User: What is the target, and where is its site?

Reply: It is chloroplast translation initiation factor IF-1 from flowering plants. The site spans strands, loops and a short helix, mixing arginines with exposed tyrosines. All structures and binding effects here come from computation, not laboratory measurement.

User: Here is the target sequence: MKEQKWVHEGLITESLPNGMFRVRLDNEDLILGYISGRIRRSFIRILPGDRVKIEVSRYDSTRGRIIYRLRNKDSND

And the starting minibinder, 82 residues long: DEEEKKMFKEAMDFMITVLEIYAKEGNPSPREVKLKIKLAEIKREALKNKKDRDEDIEFIIEMYEDILDFLEEILEKIEKNQ

Predicted structure:
């Protein structure tokens, strides 16, 4: 039931003054996102150039909730 | 569902307001922040008490959890700087 149906991947292109981020989705759409509380409590910094997963509601396709910073595969090697 | 769309818009507007407070390093009083926390808690609990919660309602609940996380951090910073 709680599948990740509205989860997209994208690239952070810009950090905005109000704490939102501009995200270019893999389908080239540009939207805004805010960092979820789980990410903030984990002290994960989100910077331009990071790839993220962002949840977007069907009620507003222009803004979403950043829920995950994708790991750099090279960090394990 | 127009009711869910309205609830989503309300939660997003609330989040944007909170983010603007956070970003400006503004000086809301502790009382103002506590009132916003109470409002967000009331909204969250009302949604949690719905018997038929769908994915859209769950999304909104998580938005209020995020709102509360931001507001609690703001309150802590204000009281620490007193």
């Amino acid at each position: 039931m709680k599948e990740q149906k509205w989860v997209h991947e994208g690239l952070i292109t810009e950090s905005l003054p109000n704490g939102m981020f501009r995200v270019r989705l893999d389908n080239e759409d540009l939207i805004l996102g805010y960092i979820s509380g789980r990410i903030r409590r984990s002290f994960i910094r989100i910077l331009p150039g990071d790839r993220v997963k962002i949840e977007v509601s069907r009620y507003d396709s222009t803004r979403g909730r950043i829920i995950y910073r994708l790991r750099n595969k090279d960090s394990n090697d | 569902d127009e009711e869910e769309k309205k609830m989503f818009k309300e939660a997003m507007d609330f989040m944007i307001t909170v983010l603007e407070i956070y970003a400006k390093e503004g000086n809301p009083s502790p009382r103002e922040v506590k009132l916003k926390i109470k409002l967000a808690e009331i909204k969250r609990e009302a949604l949690k008490n719905k018997k038929d919660r769908d994915e859209d309602i769950e999304f909104i609940i998580e938005m209020y959890e995020d709102i509360l996380d931001f507001l609690e951090e703001i309150l802590e910073k204000i009281e620490k700087n007193q």

Each candidate adds binder mutations to the incumbent, the best design so far. Would F59R+D69W disrupt binding?

Reply: Yes, binding is predicted to suffer, so the start stays. On binder helix 3, F59 lies against target E55, V56, S57 and R65. Arginine trades that for contact with target W6 and a salt bridge to target E55. Binder W69 touches target R40 and R41 but loses aspartate's R41 salt bridge. Either mutation could be responsible.

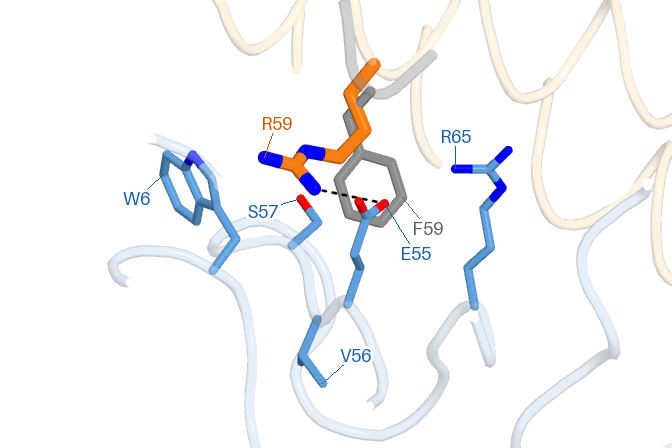
F59R (old side chain gray, new orange) with target W6, E55, V56, S57 and R65 (blue). In every panel, a dashed line is a polar contact in that particular model; the discussion ignores those that don't recur across predictions.

User: Can L19V+D69V out-bind the incumbent?

Reply: Yes, it is predicted to, and becomes the incumbent. On binder helix 1, V19 keeps leucine's contact with target M20 and adds G19. Binder V69 rests against target G37, R40 and R41, while binder E72 takes over the R41 salt bridge. Compact nonpolar side chains may fit better here, though the credit cannot be divided.

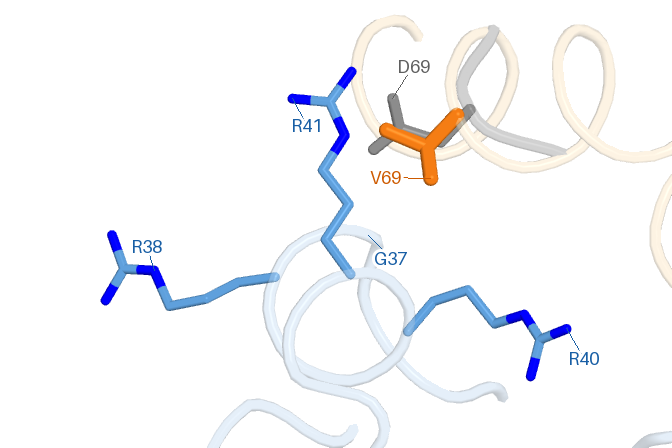
D69V with target G37, R38, R40 and R41.

User: Is E20I+D56N a weaker or stronger partner?

Reply: Weaker, the prediction suggests. Binder position 20, on helix 1, lets go of target N18. On helix 3, neutral N56 still touches target Y59 but loses W6 and the salt bridge to R58. That missing charge pair is a plausible cause.

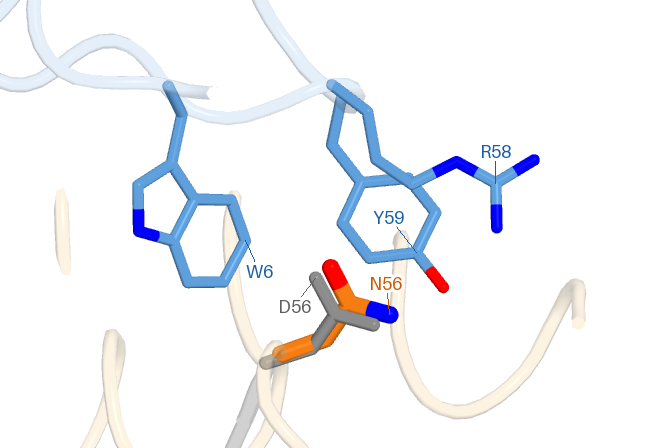
D56N with target W6, R58 and Y59.

User: What verdict would you give E20L+A23Y?

Reply: Unfavourable; modelled binding goes down. Binder L20 only grazes target N18, which glutamate lay against. Binder Y23 extends alanine's N18 contact to target G19, but binder V19 loses target M20 and binder E25 loses N18. The large ring may crowd this loop.

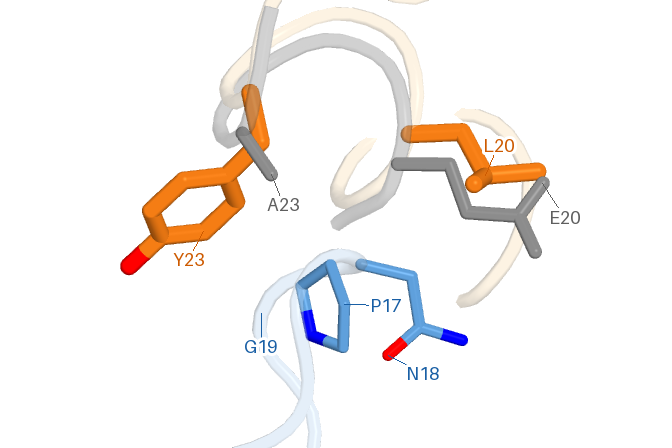
A23Y+E20L with target P17, N18 and G19.

User: What is the net effect of F70Y?

Reply: A predicted net gain, making this the incumbent. The ring on binder helix 3 still sits against target I35 and R40, and its new hydroxyl hydrogen-bonds to the I35 backbone. Binder V19 also reaches target Y34. This lone mutation probably helps by adding a polar anchor without sacrificing packing.

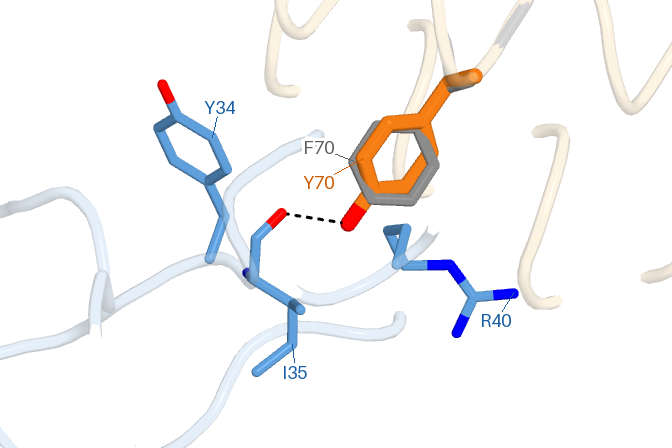
F70Y with target Y34, I35 and R40.

User: If the incumbent acquires E4W+D66E, which way would binding move?

Reply: Sharply downward, by prediction. On binder helix 1, W4 touches target Y59 without glutamate's hydrogen bond. On helix 3, D66 hydrogen-bonds to target Y34 and the G37 backbone and salt-bridges R65; E66 keeps only the G37 bond among these. Nearby packing also loosens. Glutamate may be too long for this network, though W4 could contribute.

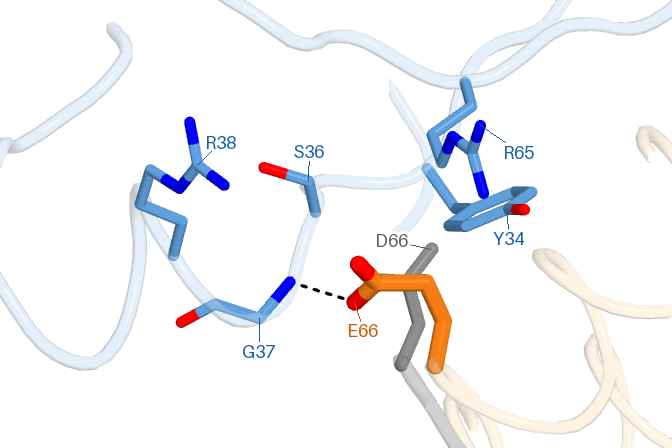
D66E with target Y34, S36, G37, R38 and R65.

User: Would M7L+K24R disrupt binding?

Reply: No, modelled binding looks undisturbed, and the incumbent stays. Neither position on binder helix 1 makes lasting target contact before or after, which probably explains the tie.

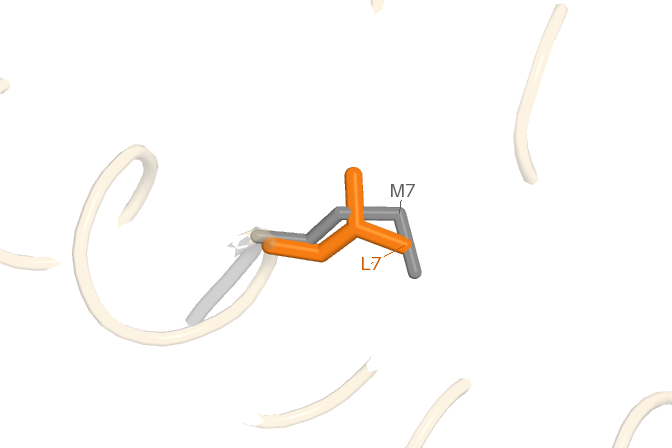
M7L, with no target residue close enough to draw.

User: Can E4I+F8K out-bind the incumbent?

Reply: No, it is predicted to fall short. Binder I4 loses glutamate's hydrogen bond to target Y59. Binder F8, on helix 1, covers target S57, Y59 and D60, whereas lysine touches only S57. A flexible, charged chain seems a poor substitute for the ring, even with a new salt bridge from binder D13 to target R63.

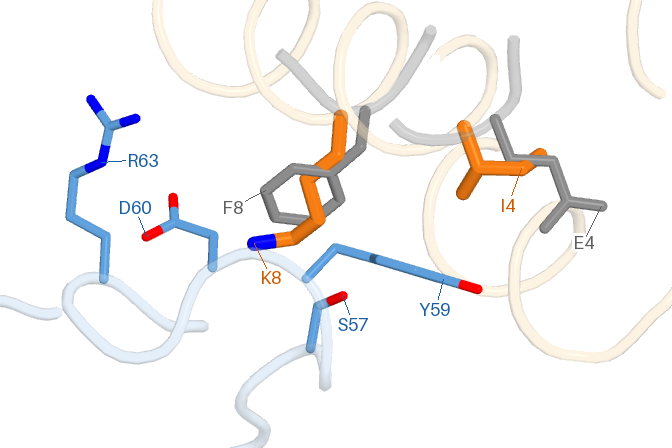
F8K+E4I with target S57, Y59, D60 and R63.

User: Is E20A a weaker or stronger partner?

Reply: Apparently neither, in the model, so it is not kept. Binder E20 hydrogen-bonds to target N18, which alanine hardly reaches. That bond looks dispensable, pointing to D56N and A23Y in the earlier losses, although larger nonpolar residues at position 20 might carry their own cost.

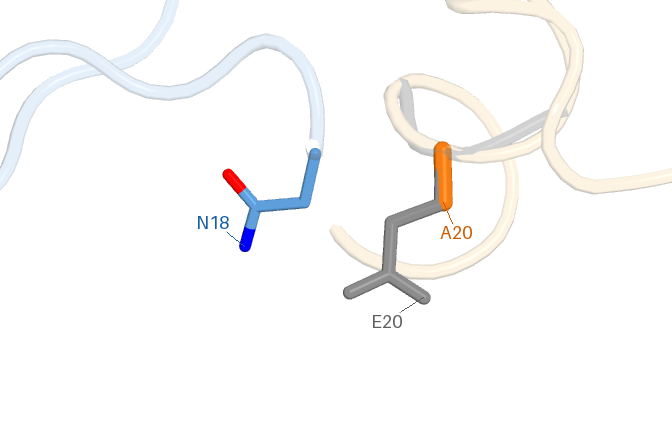
E20A with target N18.

User: What is your verdict on K5W+Y70D?

Reply: Very unfavourable; predicted binding falls steeply. Binder K5, on helix 1, touches target Y59, and binder Y70 engages target I35 and R40. The variant has no reliable modelled placement, so its contacts are unknown. Losing the ring at position 70 is a reasonable suspect, but the tryptophan may also interfere.

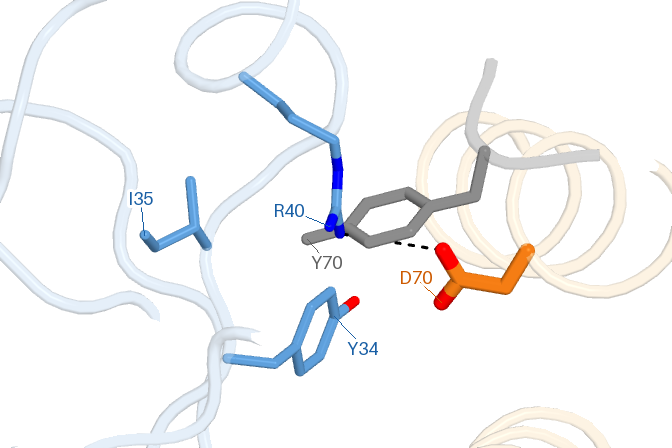
Y70D with target Y34, I35 and R40.

User: What is the net effect of P30I?

Reply: No net effect is predicted, and the incumbent remains. This position on binder helix 2 has no persistent target contact as either proline or isoleucine.

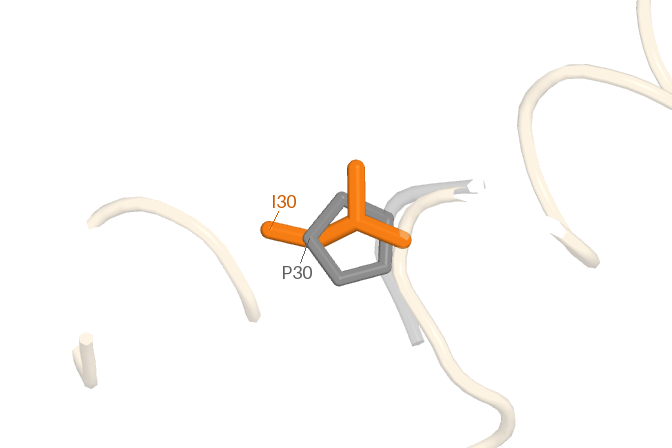
P30I, with no target residue near enough to show.

User: Suppose the incumbent acquires Y22E+D66W. Where would binding go?

Reply: Far downward, the model suggests. Binder Y22, on helix 1, lies against target R40 and hydrogen-bonds to it, while binder D66 ties together target Y34, G37 and R65. The variant cannot be placed with confidence. Bulky, uncharged tryptophan is unlikely to reproduce aspartate's network, though Y22E may share the blame.

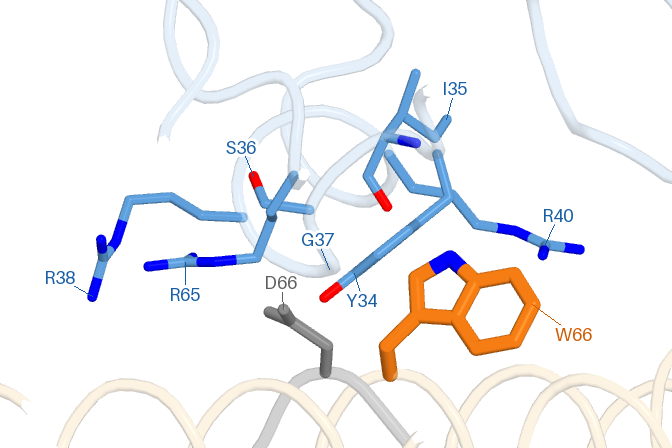
D66W with target Y34, I35, S36, G37, R38, R40 and R65.

User: Would F8Y+E62N disrupt binding?

Reply: No, predicted binding holds level, and neither mutation is kept. Binder Y8 covers target S57, Y59 and D60 as phenylalanine does. On binder helix 3, N62 gives up the salt bridge to target R65, which may be tolerable because binder D66 also pairs with that arginine.

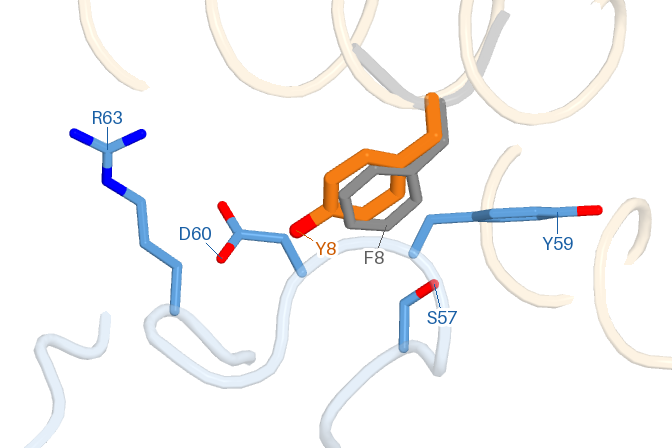
F8Y with target S57, Y59, D60 and R63.

User: Can E55S+V69L out-bind the incumbent?

Reply: No, it ties in the prediction, so the incumbent stands. On binder helix 3, S55 loses glutamate's contact with target W6, apparently at little cost. Binder L69 meets target G37 and R41 just as valine does, suggesting either aliphatic side chain serves.

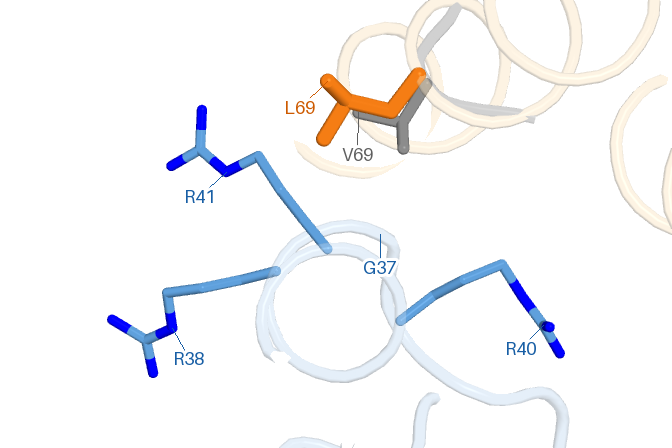
V69L with target G37, R38, R40 and R41.

User: Is K9F+E73M a weaker or stronger partner?

Reply: Stronger, by prediction, and it becomes the incumbent. On binder helix 1, K9 has no lasting contact, but F9 reaches target Y59 and D60. On helix 3, M73 replaces a salt bridge to target R40 with packing. Binder Y70 gains a hydrogen bond to R40, while binder Y22 loses its own and binder E20 loses its bond to target N18. Added nonpolar contact may explain the gain, from either mutation or both.

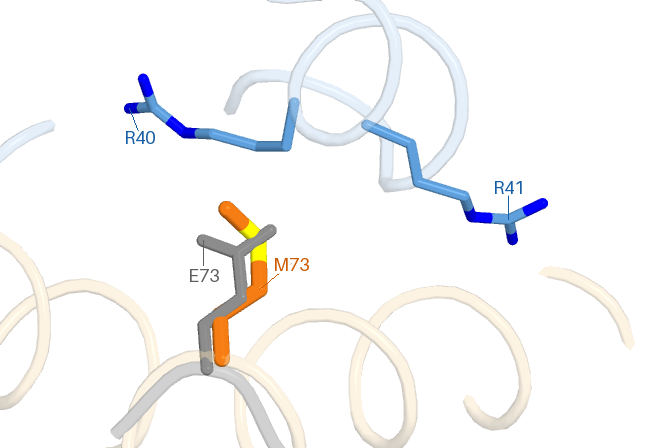
E73M with target R40 and R41.

User: What verdict would you give I16E+T17V?

Reply: Neutral; computed binding is flat, so neither is adopted. On binder helix 1, E16 keeps isoleucine's contact with target R63 and adds a salt bridge, while position 17 stays out of contact. Binder M12 gains target Y34 but binder F9 loses target Y59, so the changes may cancel.

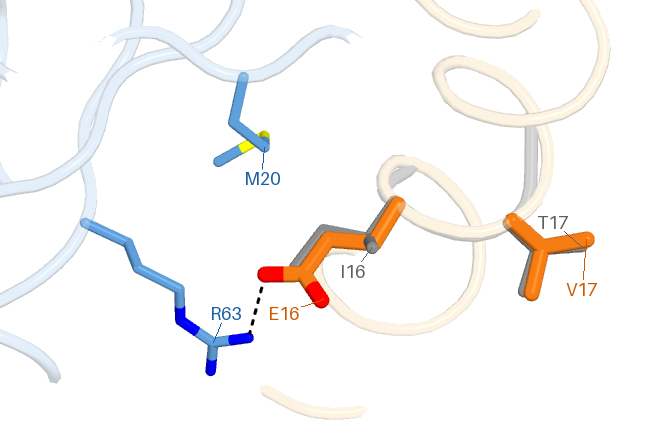
I16E+T17V with target M20 and R63.

User: What is the net effect of I16E+E55D?

Reply: None is predicted, and the incumbent is retained. Binder E16 again salt-bridges target R63, also touching M20, and binder D55 preserves glutamate's contact with target W6. Perhaps the new charge pair only repays the cost of shedding water.

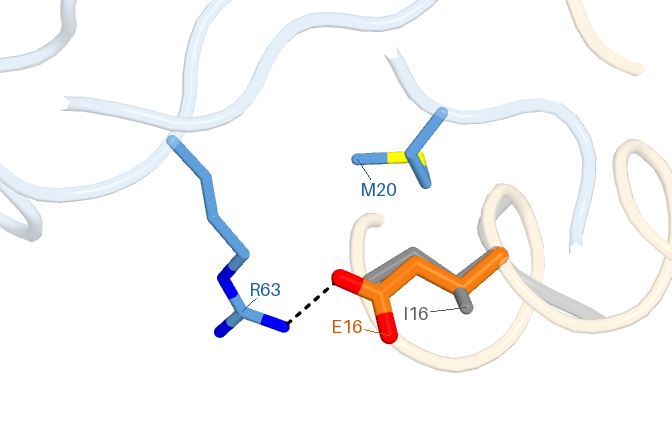
I16E with target M20 and R63.

User: Which design is best overall?

Reply: The one carrying K9F+L19V+D69V+F70Y+E73M. It is predicted to bind far better than the start, with a confidently modelled interface.

Its sequence is: DEEEKKMFFEAMDFMITVVEIYAKEGNPSPREVKLKIKLAEIKREALKNKKDRDEDIEFIIEMYEDILVYLEMILEKIEKNQ

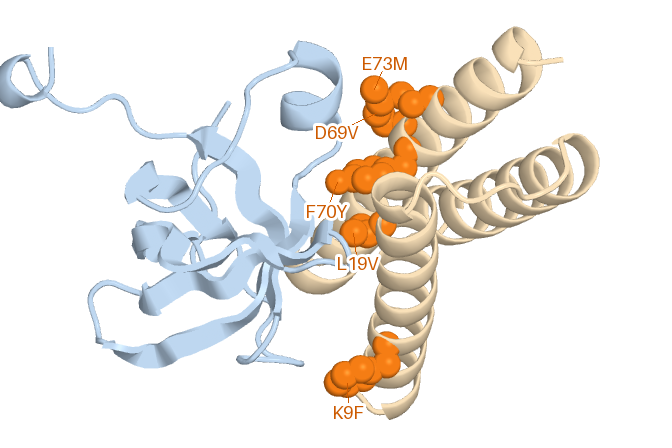
The final complex, with the target pale blue, the binder pale orange and side chains that differ from the start as orange spheres.

User: What does this target want from a binder?

Reply: The predictions favour an interface built from binder helices 1 and 3. The clearest preference is tyrosine at binder position 70, bonding to the target's I35 backbone and lying against R40.

The other lessons rest mostly on paired mutations. They favour binder D66 for target Y34, G37 and R65, binder D56 for target R58, and binder F59 across target residues 55 to 57. Around target Y59, they favour a hydrogen-bonding glutamate at binder position 4 and aromatic rings at 8 and 9. Aliphatic side chains appear to suit binder positions 19, 69 and 73, with valine or leucine at 69 and methionine at 73 resting on the target's arginines.

Avoid lengthening binder D66, neutralising D56, putting bulk at 23, or swapping the rings at 8, 59 and 70 for charged residues. Salt bridges need not pay off: adding one at binder position 16 or removing one at 62 leaves predicted binding about the same.